# Substitutions in a nanobody directed at a heavy-metal-associated domain

The starting design was a 126-residue nanobody (VHH), numbered sequentially and modelled against a heavy-metal-associated domain-containing protein from Alphaproteobacteria. All structures and effects on binding came from prediction, not from laboratory measurement.

Target sequence: MKLCIPDMSCSHCVMAIEKAVLAAEPAAVVACDLEKRIVEISSLRQPDNILRVIRDAGYEPTTLVSN

Starting sequence: QVQLVESGGGSVQAGGSLRLSCAASGNTSSITRYGWFRQAPGKEREGVAALDVASRRTYYADSVKGRFTVSLDNAKNTVYLQMNSLKPEDTALYYCAAAAHLYDPGGQLIGIKAYWGQGTQVTVSA

Here is the predicted structure of the unmutated complex.
Amino acid sequence: MKLCIPDMSCSHCVMAIEKAVLAAEPAAVVACDLEKRIVEISSLRQPDNILRVIRDAGYEPTTLVSN
Amino acid sequence: QVQLVESGGGSVQAGGSLRLSCAASGNTSSITRYGWFRQAPGKEREGVAALDVASRRTYYADSVKGRFTVSLDNAKNTVYLQMNSLKPEDTALYYCAAAAHLYDPGGQLIGIKAYWGQGTQVTVSA
Repeated sequence: MKLCIPDMSCSHCVMAIEKAVLAAEPAAVVACDLEKRIVEISSLRQPDNILRVIRDAGYEPTTLVSN
Repeated sequence: QVQLVESGGGSVQAGGSLRLSCAASGNTSSITRYGWFRQAPGKEREGVAALDVASRRTYYADSVKGRFTVSLDNAKNTVYLQMNSLKPEDTALYYCAAAAHLYDPGGQLIGIKAYWGQGTQVTVSA
């Protein structure tokens, strides 16, 4: 799952999002690019739950889909 | 920059055991987390185990819990996956993954980089 998170503006945001995702999906791998505001998460069992936990952490993710 | 090399795959009868190794090289001090993933033919890649480097906490998918054990030899920068009581449904290409925190010259976290190995095949015969 590849997400754009425009509000991810600082290193604190990166760590908060990583922590929230791993709390919900402990076996996931989280990759993050702060400059591009992109988060990529591998091995999701409940992708809608991941969107919810990121929103609960105070961010608005947009799912990126390749055509 | 990190490189991951898996080894230890092979063929085994159901009920058998295998131990996978993943040797990390390069900037290994930046690695915060290791993971093992697998992909069976016609299926999506799934996470099977993870290890947090700082806390040494381990996590497992329900399908492998109690059978698989992930461990880290920090001196060798090598993560292991001990697979016991193997089943035919464990047949897959197994990948090692690592997540590393990336910092700018001023010491600010600017990202998390994921690194993947080439994969090692595990085949479990009935």

The nanobody's CDR3 lay along a target strand and helix. Ile110 and Ile112 formed backbone hydrogen bonds with target Leu34 and Cys32, respectively, Leu109 rested against the helix, and His101 hydrogen-bonded to target Glu18. Arg33 (CDR1) and Tyr59 (CDR2) met the target loop at Pro26, while framework Phe37 and Trp116 lay near target Ser43 and Ser42. Each design was compared with the parent sequence, meaning the best obtained up to that point.

## 1. Ala99Arg and Gln108Lys

Once Ala99Arg and Gln108Lys were made in CDR3, the predicted interaction was severely undermined. The original residues had only grazed target Val30 and Ser11, respectively. The variant could not be placed reliably, leaving the cause uncertain, although a long, charged arginine may have fitted poorly beside valine.

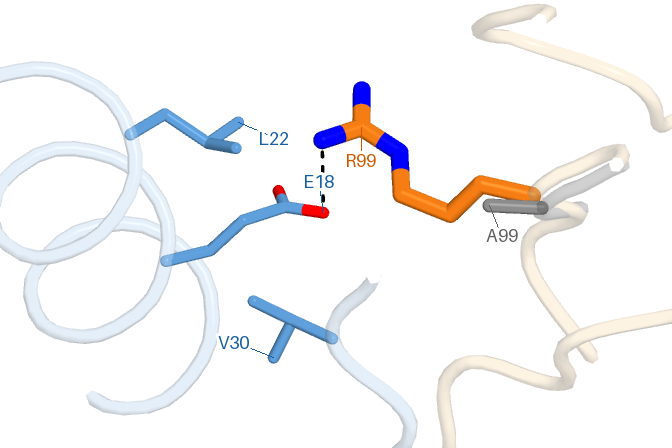
Ala99Arg with target Glu18, Leu22 and Val30 (old side chain gray, new orange, target residues blue). Only one of the repeated predictions is pictured each time, with dashes for its possible hydrogen bonds; the text goes by what most predictions agree on, which may be fewer bonds.

## 2. Ala99Pro and His101Ala

Ala99Pro with His101Ala was expected to weaken binding. Proline kept the marginal contact with target Val30, but alanine could not replace the histidine's hydrogen bond to target Glu18, a likely source of the decline.

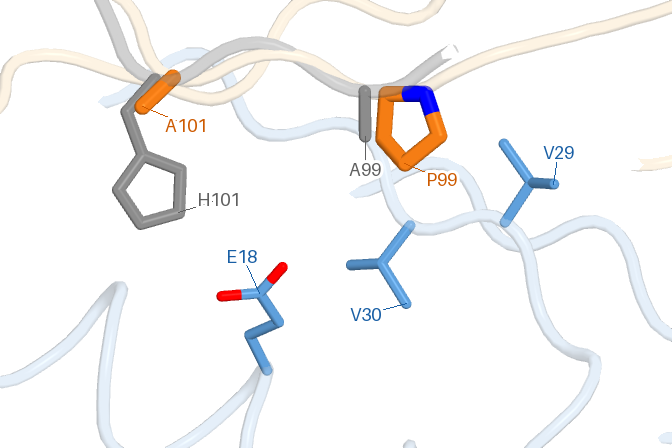
Ala99Pro and His101Ala with target Glu18, Val29 and Val30.

## 3. Ala97Pro and Ile112His

After Ala97Pro and Ile112His in CDR3, the modelled interface was far less stable. Ala97 had scarcely reached target Val29, whereas Ile112 had nestled among target Val14, Glu18, Ala31 and Cys32. No dependable pose emerged; a polar ring in this largely nonpolar site or a proline-distorted backbone could have been responsible.

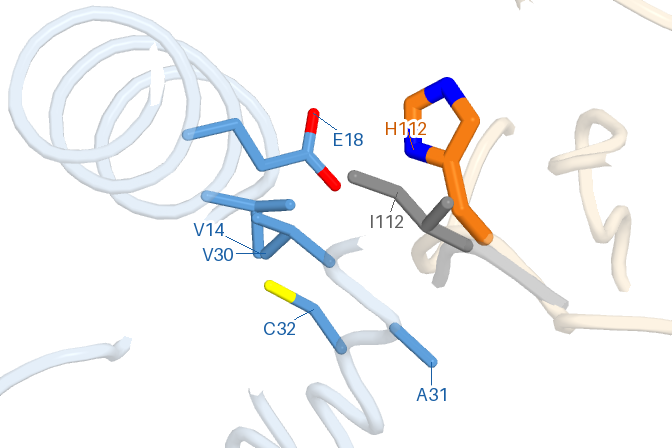
Ile112His with target Val14, Glu18, Val30, Ala31 and Cys32.

## 4. Ala99Pro and Leu109Tyr

The predicted effect of Ala99Pro with Leu109Tyr was about neutral, and the parent sequence was retained. Tyrosine kept the leucine's contacts with target Ser11 and Val14 but lost Met15. In possible compensation, His101 now met target Met15 and Ile112 reached target Val30.

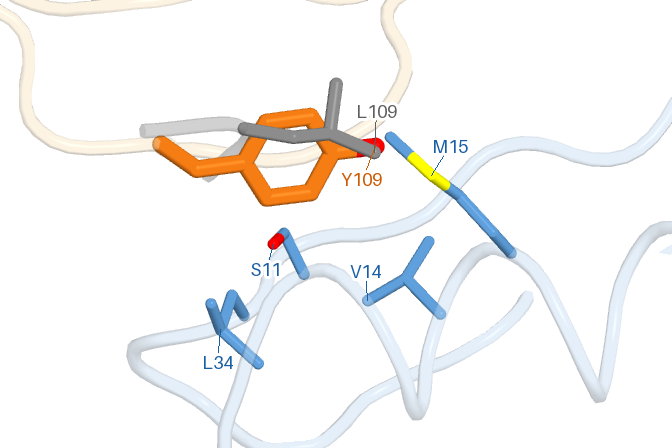
Leu109Tyr with target Ser11, Val14, Met15 and Leu34.

## 5. Arg33Phe and Ala114Tyr

In the Arg33Phe, Ala114Tyr variant, predicted recognition was much poorer, and the binding position was uncertain. Arg33 had leaned on target Leu22 and donated a hydrogen bond to the Pro26 backbone, which a phenyl ring cannot do. Tyrosine may also have crowded the space where CDR3 Ala114 had skimmed target Val29 and Ala31.

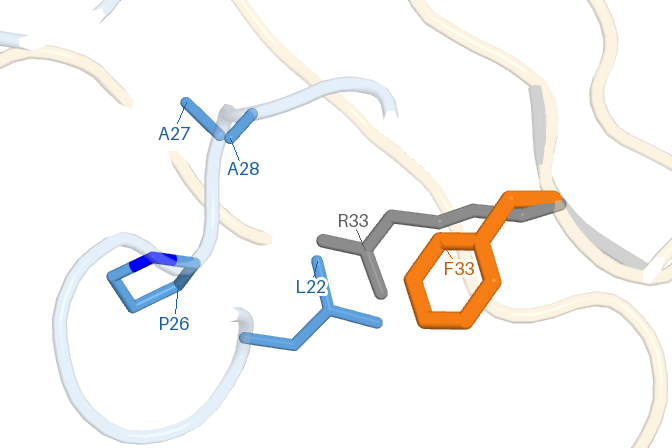
Arg33Phe, laid onto the earlier design's pose, with target Leu22, Pro26, Ala27 and Ala28.

## 6. Ile110Leu and Gly111Leu

With Ile110Leu and Gly111Leu, the computed interaction was weakened. Residue 110 kept its backbone bond to target Leu34, and Leu111 lay against target Asp33, where glycine had only brushed Cys32. The contacts did not clearly explain the loss, though an acidic residue is a poor partner for leucine.

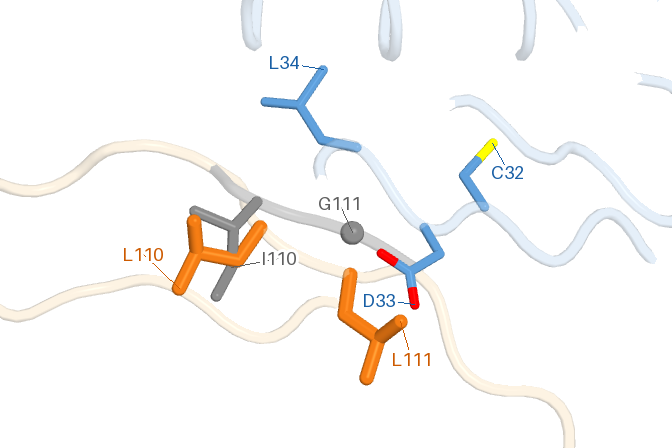
Ile110Leu and Gly111Leu with target Cys32, Asp33 and Leu34.

## 7. Arg33Ser and Tyr59Val

Arg33Ser with Tyr59Val was predicted to reduce binding. Valine preserved the contact with target Pro26, but serine, apparently too short, lost both the contact with target Leu22 and the hydrogen bond to the loop.

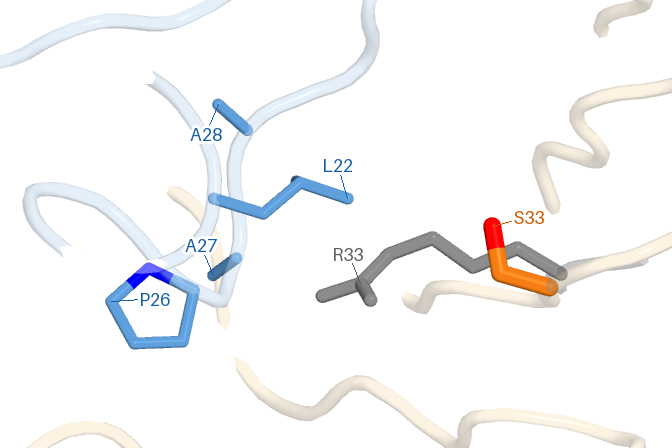
Arg33Ser with target Leu22, Pro26, Ala27 and Ala28.

## 8. Tyr59Arg and Ile112Ala

The modelled interface after Tyr59Arg and Ile112Ala was far less stable, with no trustworthy pose. Alanine would leave much of the isoleucine's site between the target helix and strand unfilled, while arginine introduced charge beside target Pro26. Their contributions could not be separated.

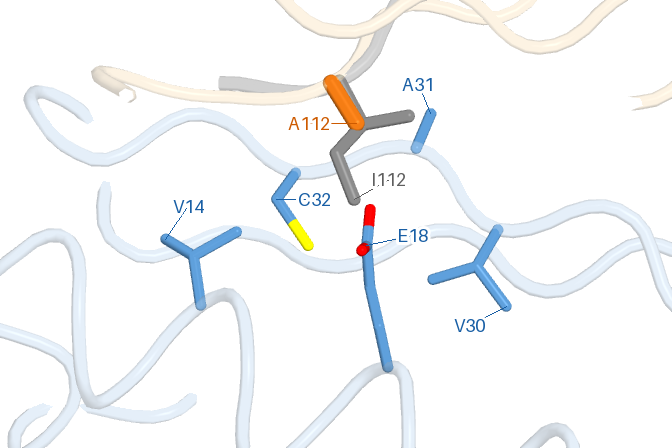
Ile112Ala with target Val14, Glu18, Val30, Ala31 and Cys32.

## 9. Tyr59Gly and Gly111Ser

The computed effect of Tyr59Gly with Gly111Ser was roughly neutral, so neither was kept. Gly59 hardly reached target Pro26, Ser111 grazed target Cys32 and Asp33, and Leu109 lost target Ser11. New contacts of Arg33 and Phe37 with target Ala28, and of Ala50 with target Ala27, may have offset the losses.

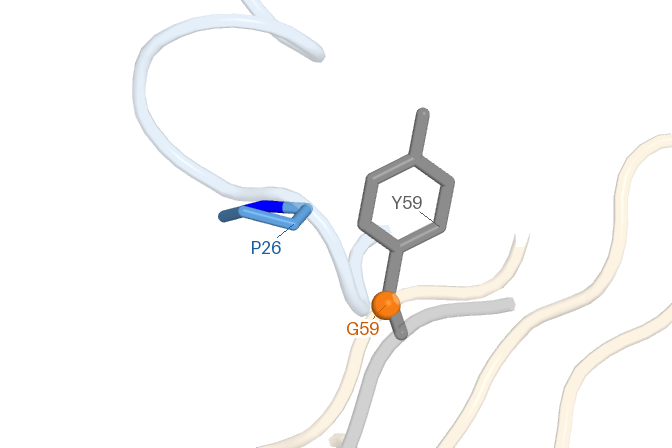
Tyr59Gly with target Pro26.

## 10. Arg33Lys and Ile110Asp

In the Arg33Lys, Ile110Asp variant, modelled recognition was poorer. Lysine hydrogen-bonded to the backbone of target Pro26 and Ala28 but gave up Leu22, and Asp110 lost the backbone bond to target Leu34. Keeping a positive charge at position 33 did not suffice in this combination.

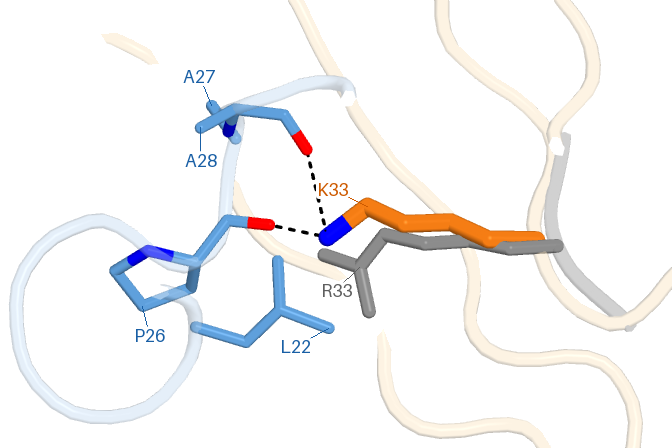
Arg33Lys with target Leu22, Pro26, Ala27 and Ala28.

## 11. Ile112Met and Ala114Ile

Once Ile112Met and Ala114Ile were introduced, the predicted interaction was undermined and the pose became uncertain. Both side chains remained nonpolar, suggesting that shape mattered along the target strand: methionine lacks the branching of Ile112, and isoleucine needs more room than Ala114.

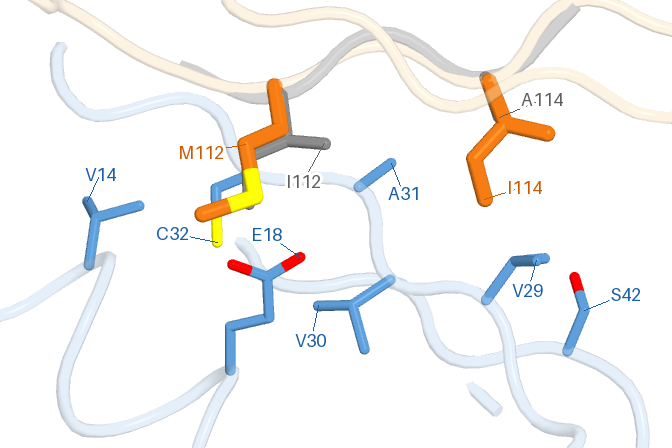
Ile112Met and Ala114Ile with target Val14, Glu18 and Val29 through Cys32.

## 12. Ala99Met and His101Tyr

Ala99Met with His101Tyr was expected to strengthen binding, and this design became the parent sequence. Where alanine had just reached target Val30, the flexible methionine lay against Glu18, Val29 and Val30. Tyrosine retained the hydrogen bond to target Glu18 and also rested against that residue, while Ile112 gained target Val30. The pair plausibly filled spare space without sacrificing the polar contact.

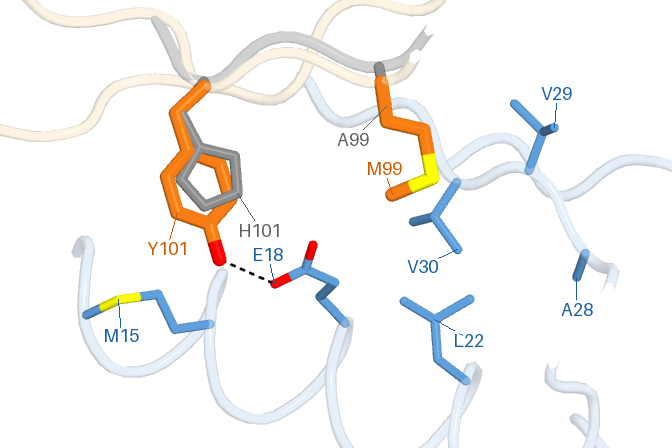
Ala99Met and His101Tyr with target Met15, Glu18, Leu22, Val29 and Val30.

## 13. Ala50Thr and Arg57Ser

After Ala50Thr and Arg57Ser in CDR2, the modelled interface was more stable, and both were carried forward. Threonine settled against target Ala27, which alanine had only skimmed, and Tyr59 reached it too. Residue 57 made no lasting target contact in either form. A closer fit at the loop may have outweighed Met99's loss of target Glu18 and Val30.

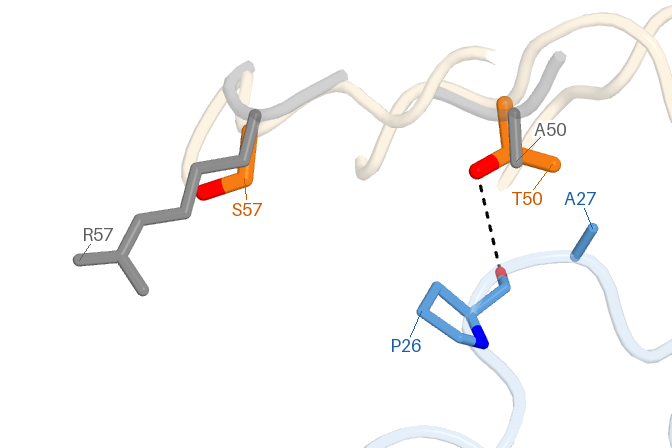
Ala50Thr and Arg57Ser with target Pro26 and Ala27.

## 14. Arg33Leu and Tyr59Gly

The predicted effect of Arg33Leu with Tyr59Gly was a large reduction in binding. Leucine kept target Leu22 but lost the arginine's hydrogen bonds to the backbone of Pro26 and Ala28. Glycine largely withdrew from target Pro26 and Ala27. Its tolerance in design 9 pointed toward the lost arginine, although both the parent sequence and the accompanying substitution differed there.

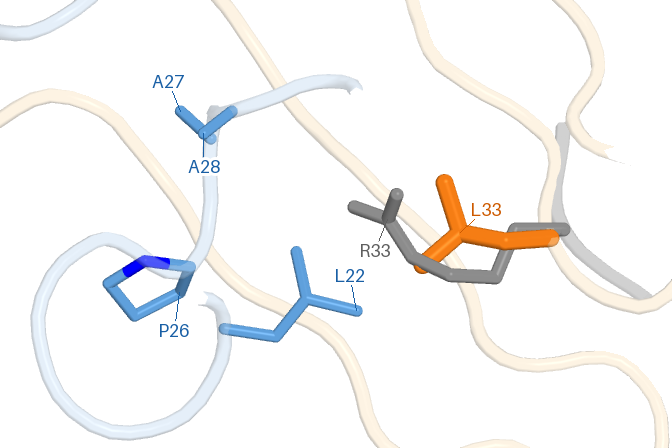
Arg33Leu with target Leu22, Pro26, Ala27 and Ala28.

## 15. Ile110Leu and Ala114Phe

In the Ile110Leu, Ala114Phe variant, predicted recognition was poorer. The backbone bond to target Leu34 persisted. Phe114 pressed against target Val29, while Met99 exchanged that residue for target Glu18, suggesting that the ring displaced an existing contact.

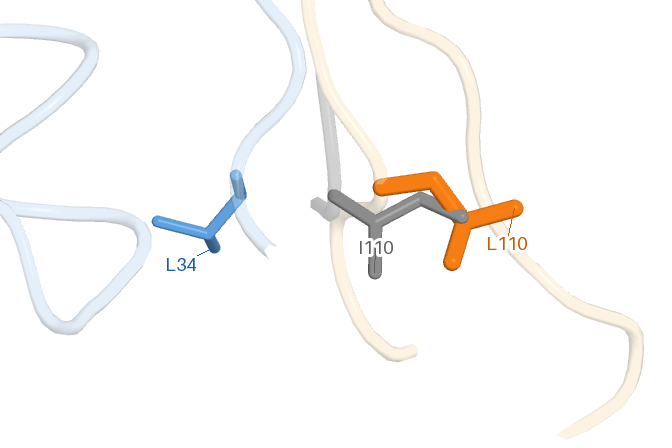
Ile110Leu with target Leu34.

## 16. Thr50Val and Ala114Pro

With Thr50Val and Ala114Pro, the computed interaction was greatly weakened. Val50 moved from target Ala27 to Val29 and Leu44, and Pro114 sat against target Ala31. Phe37 lost target Ser43, and Trp116 lost target Val29. These changes suggested a shifted binder, perhaps because proline constrained the CDR3 backbone.

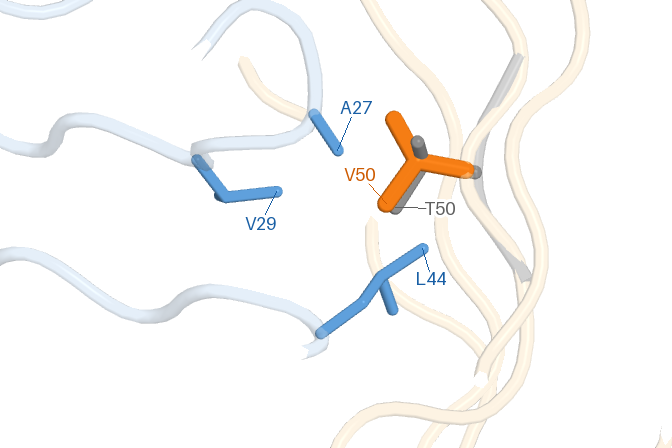
Thr50Val with target Ala27, Val29 and Leu44, the old binder laid onto the new pose.

## 17. Leu109Phe and Ile110Thr

Leu109Phe with Ile110Thr was predicted to strengthen binding, and both were retained. Phenylalanine kept target Ser11, Val14 and Met15 and extended to Leu34, which tyrosine had not done in design 4. Threonine, β-branched like isoleucine, preserved the backbone bond to target Leu34. Broader nonpolar coverage may explain the gain, despite looser packing of Tyr101 against target Glu18.

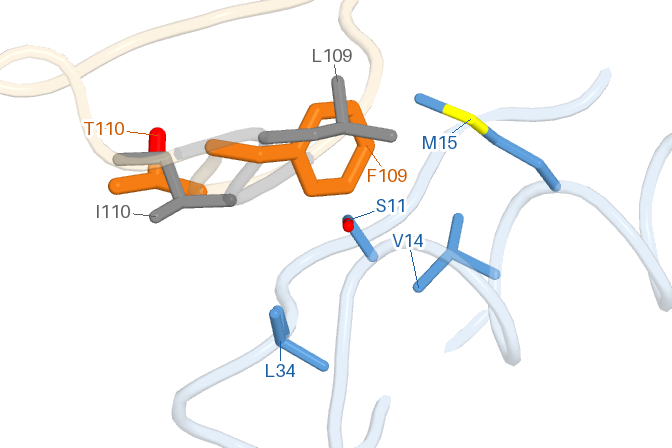
Leu109Phe and Ile110Thr with target Ser11, Val14, Met15 and Leu34.

## Final design and target preferences

Design 17 was the best overall, combining Ala50Thr, Arg57Ser, Ala99Met, His101Tyr, Leu109Phe and Ile110Thr. Its predicted binding was far better than that of the starting design, with moderate confidence in the interface.

Final sequence: QVQLVESGGGSVQAGGSLRLSCAASGNTSSITRYGWFRQAPGKEREGVATLDVASRSTYYADSVKGRFTVSLDNAKNTVYLQMNSLKPEDTALYYCAAMAYLYDPGGQFTGIKAYWGQGTQVTVSA

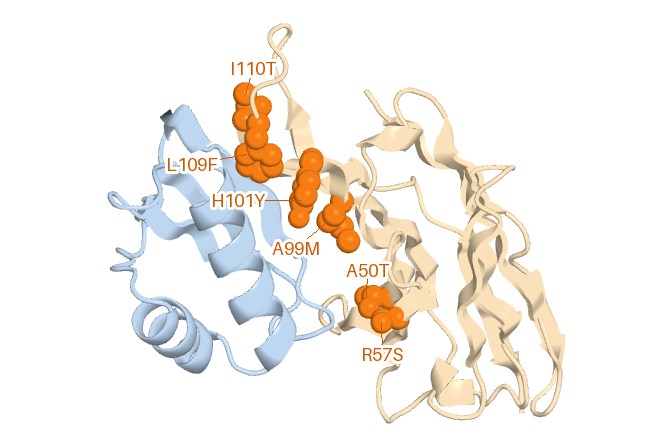
The final complex, with the target pale blue, the binder pale orange and side chains differing from the start as orange spheres.

The predictions favored a CDR3 whose backbone paired with target Cys32 and Leu34, with isoleucine at binder position 112 between helix and strand and a β-branched residue at 110. They also favored a nonpolar ring at 109 over the target helix, tyrosine at 101 bonding to target Glu18, and methionine at 99 beside target Val29, which framework Phe37 and Trp116 also covered. At the target loop, the preferred binder residues were Arg33, combining reach to target Leu22 with hydrogen bonds to the loop backbone, and a compact Thr50. Tyr59 appeared less critical.

Every design that replaced Arg33, Ile112 or Ala114 was predicted to bind less well, as were those with leucine or aspartate at 110. Because substitutions came in pairs, these individual preferences remained inferences. On balance, the predictions favored keeping Arg33 and Ile112 and avoiding bulk or proline at 114.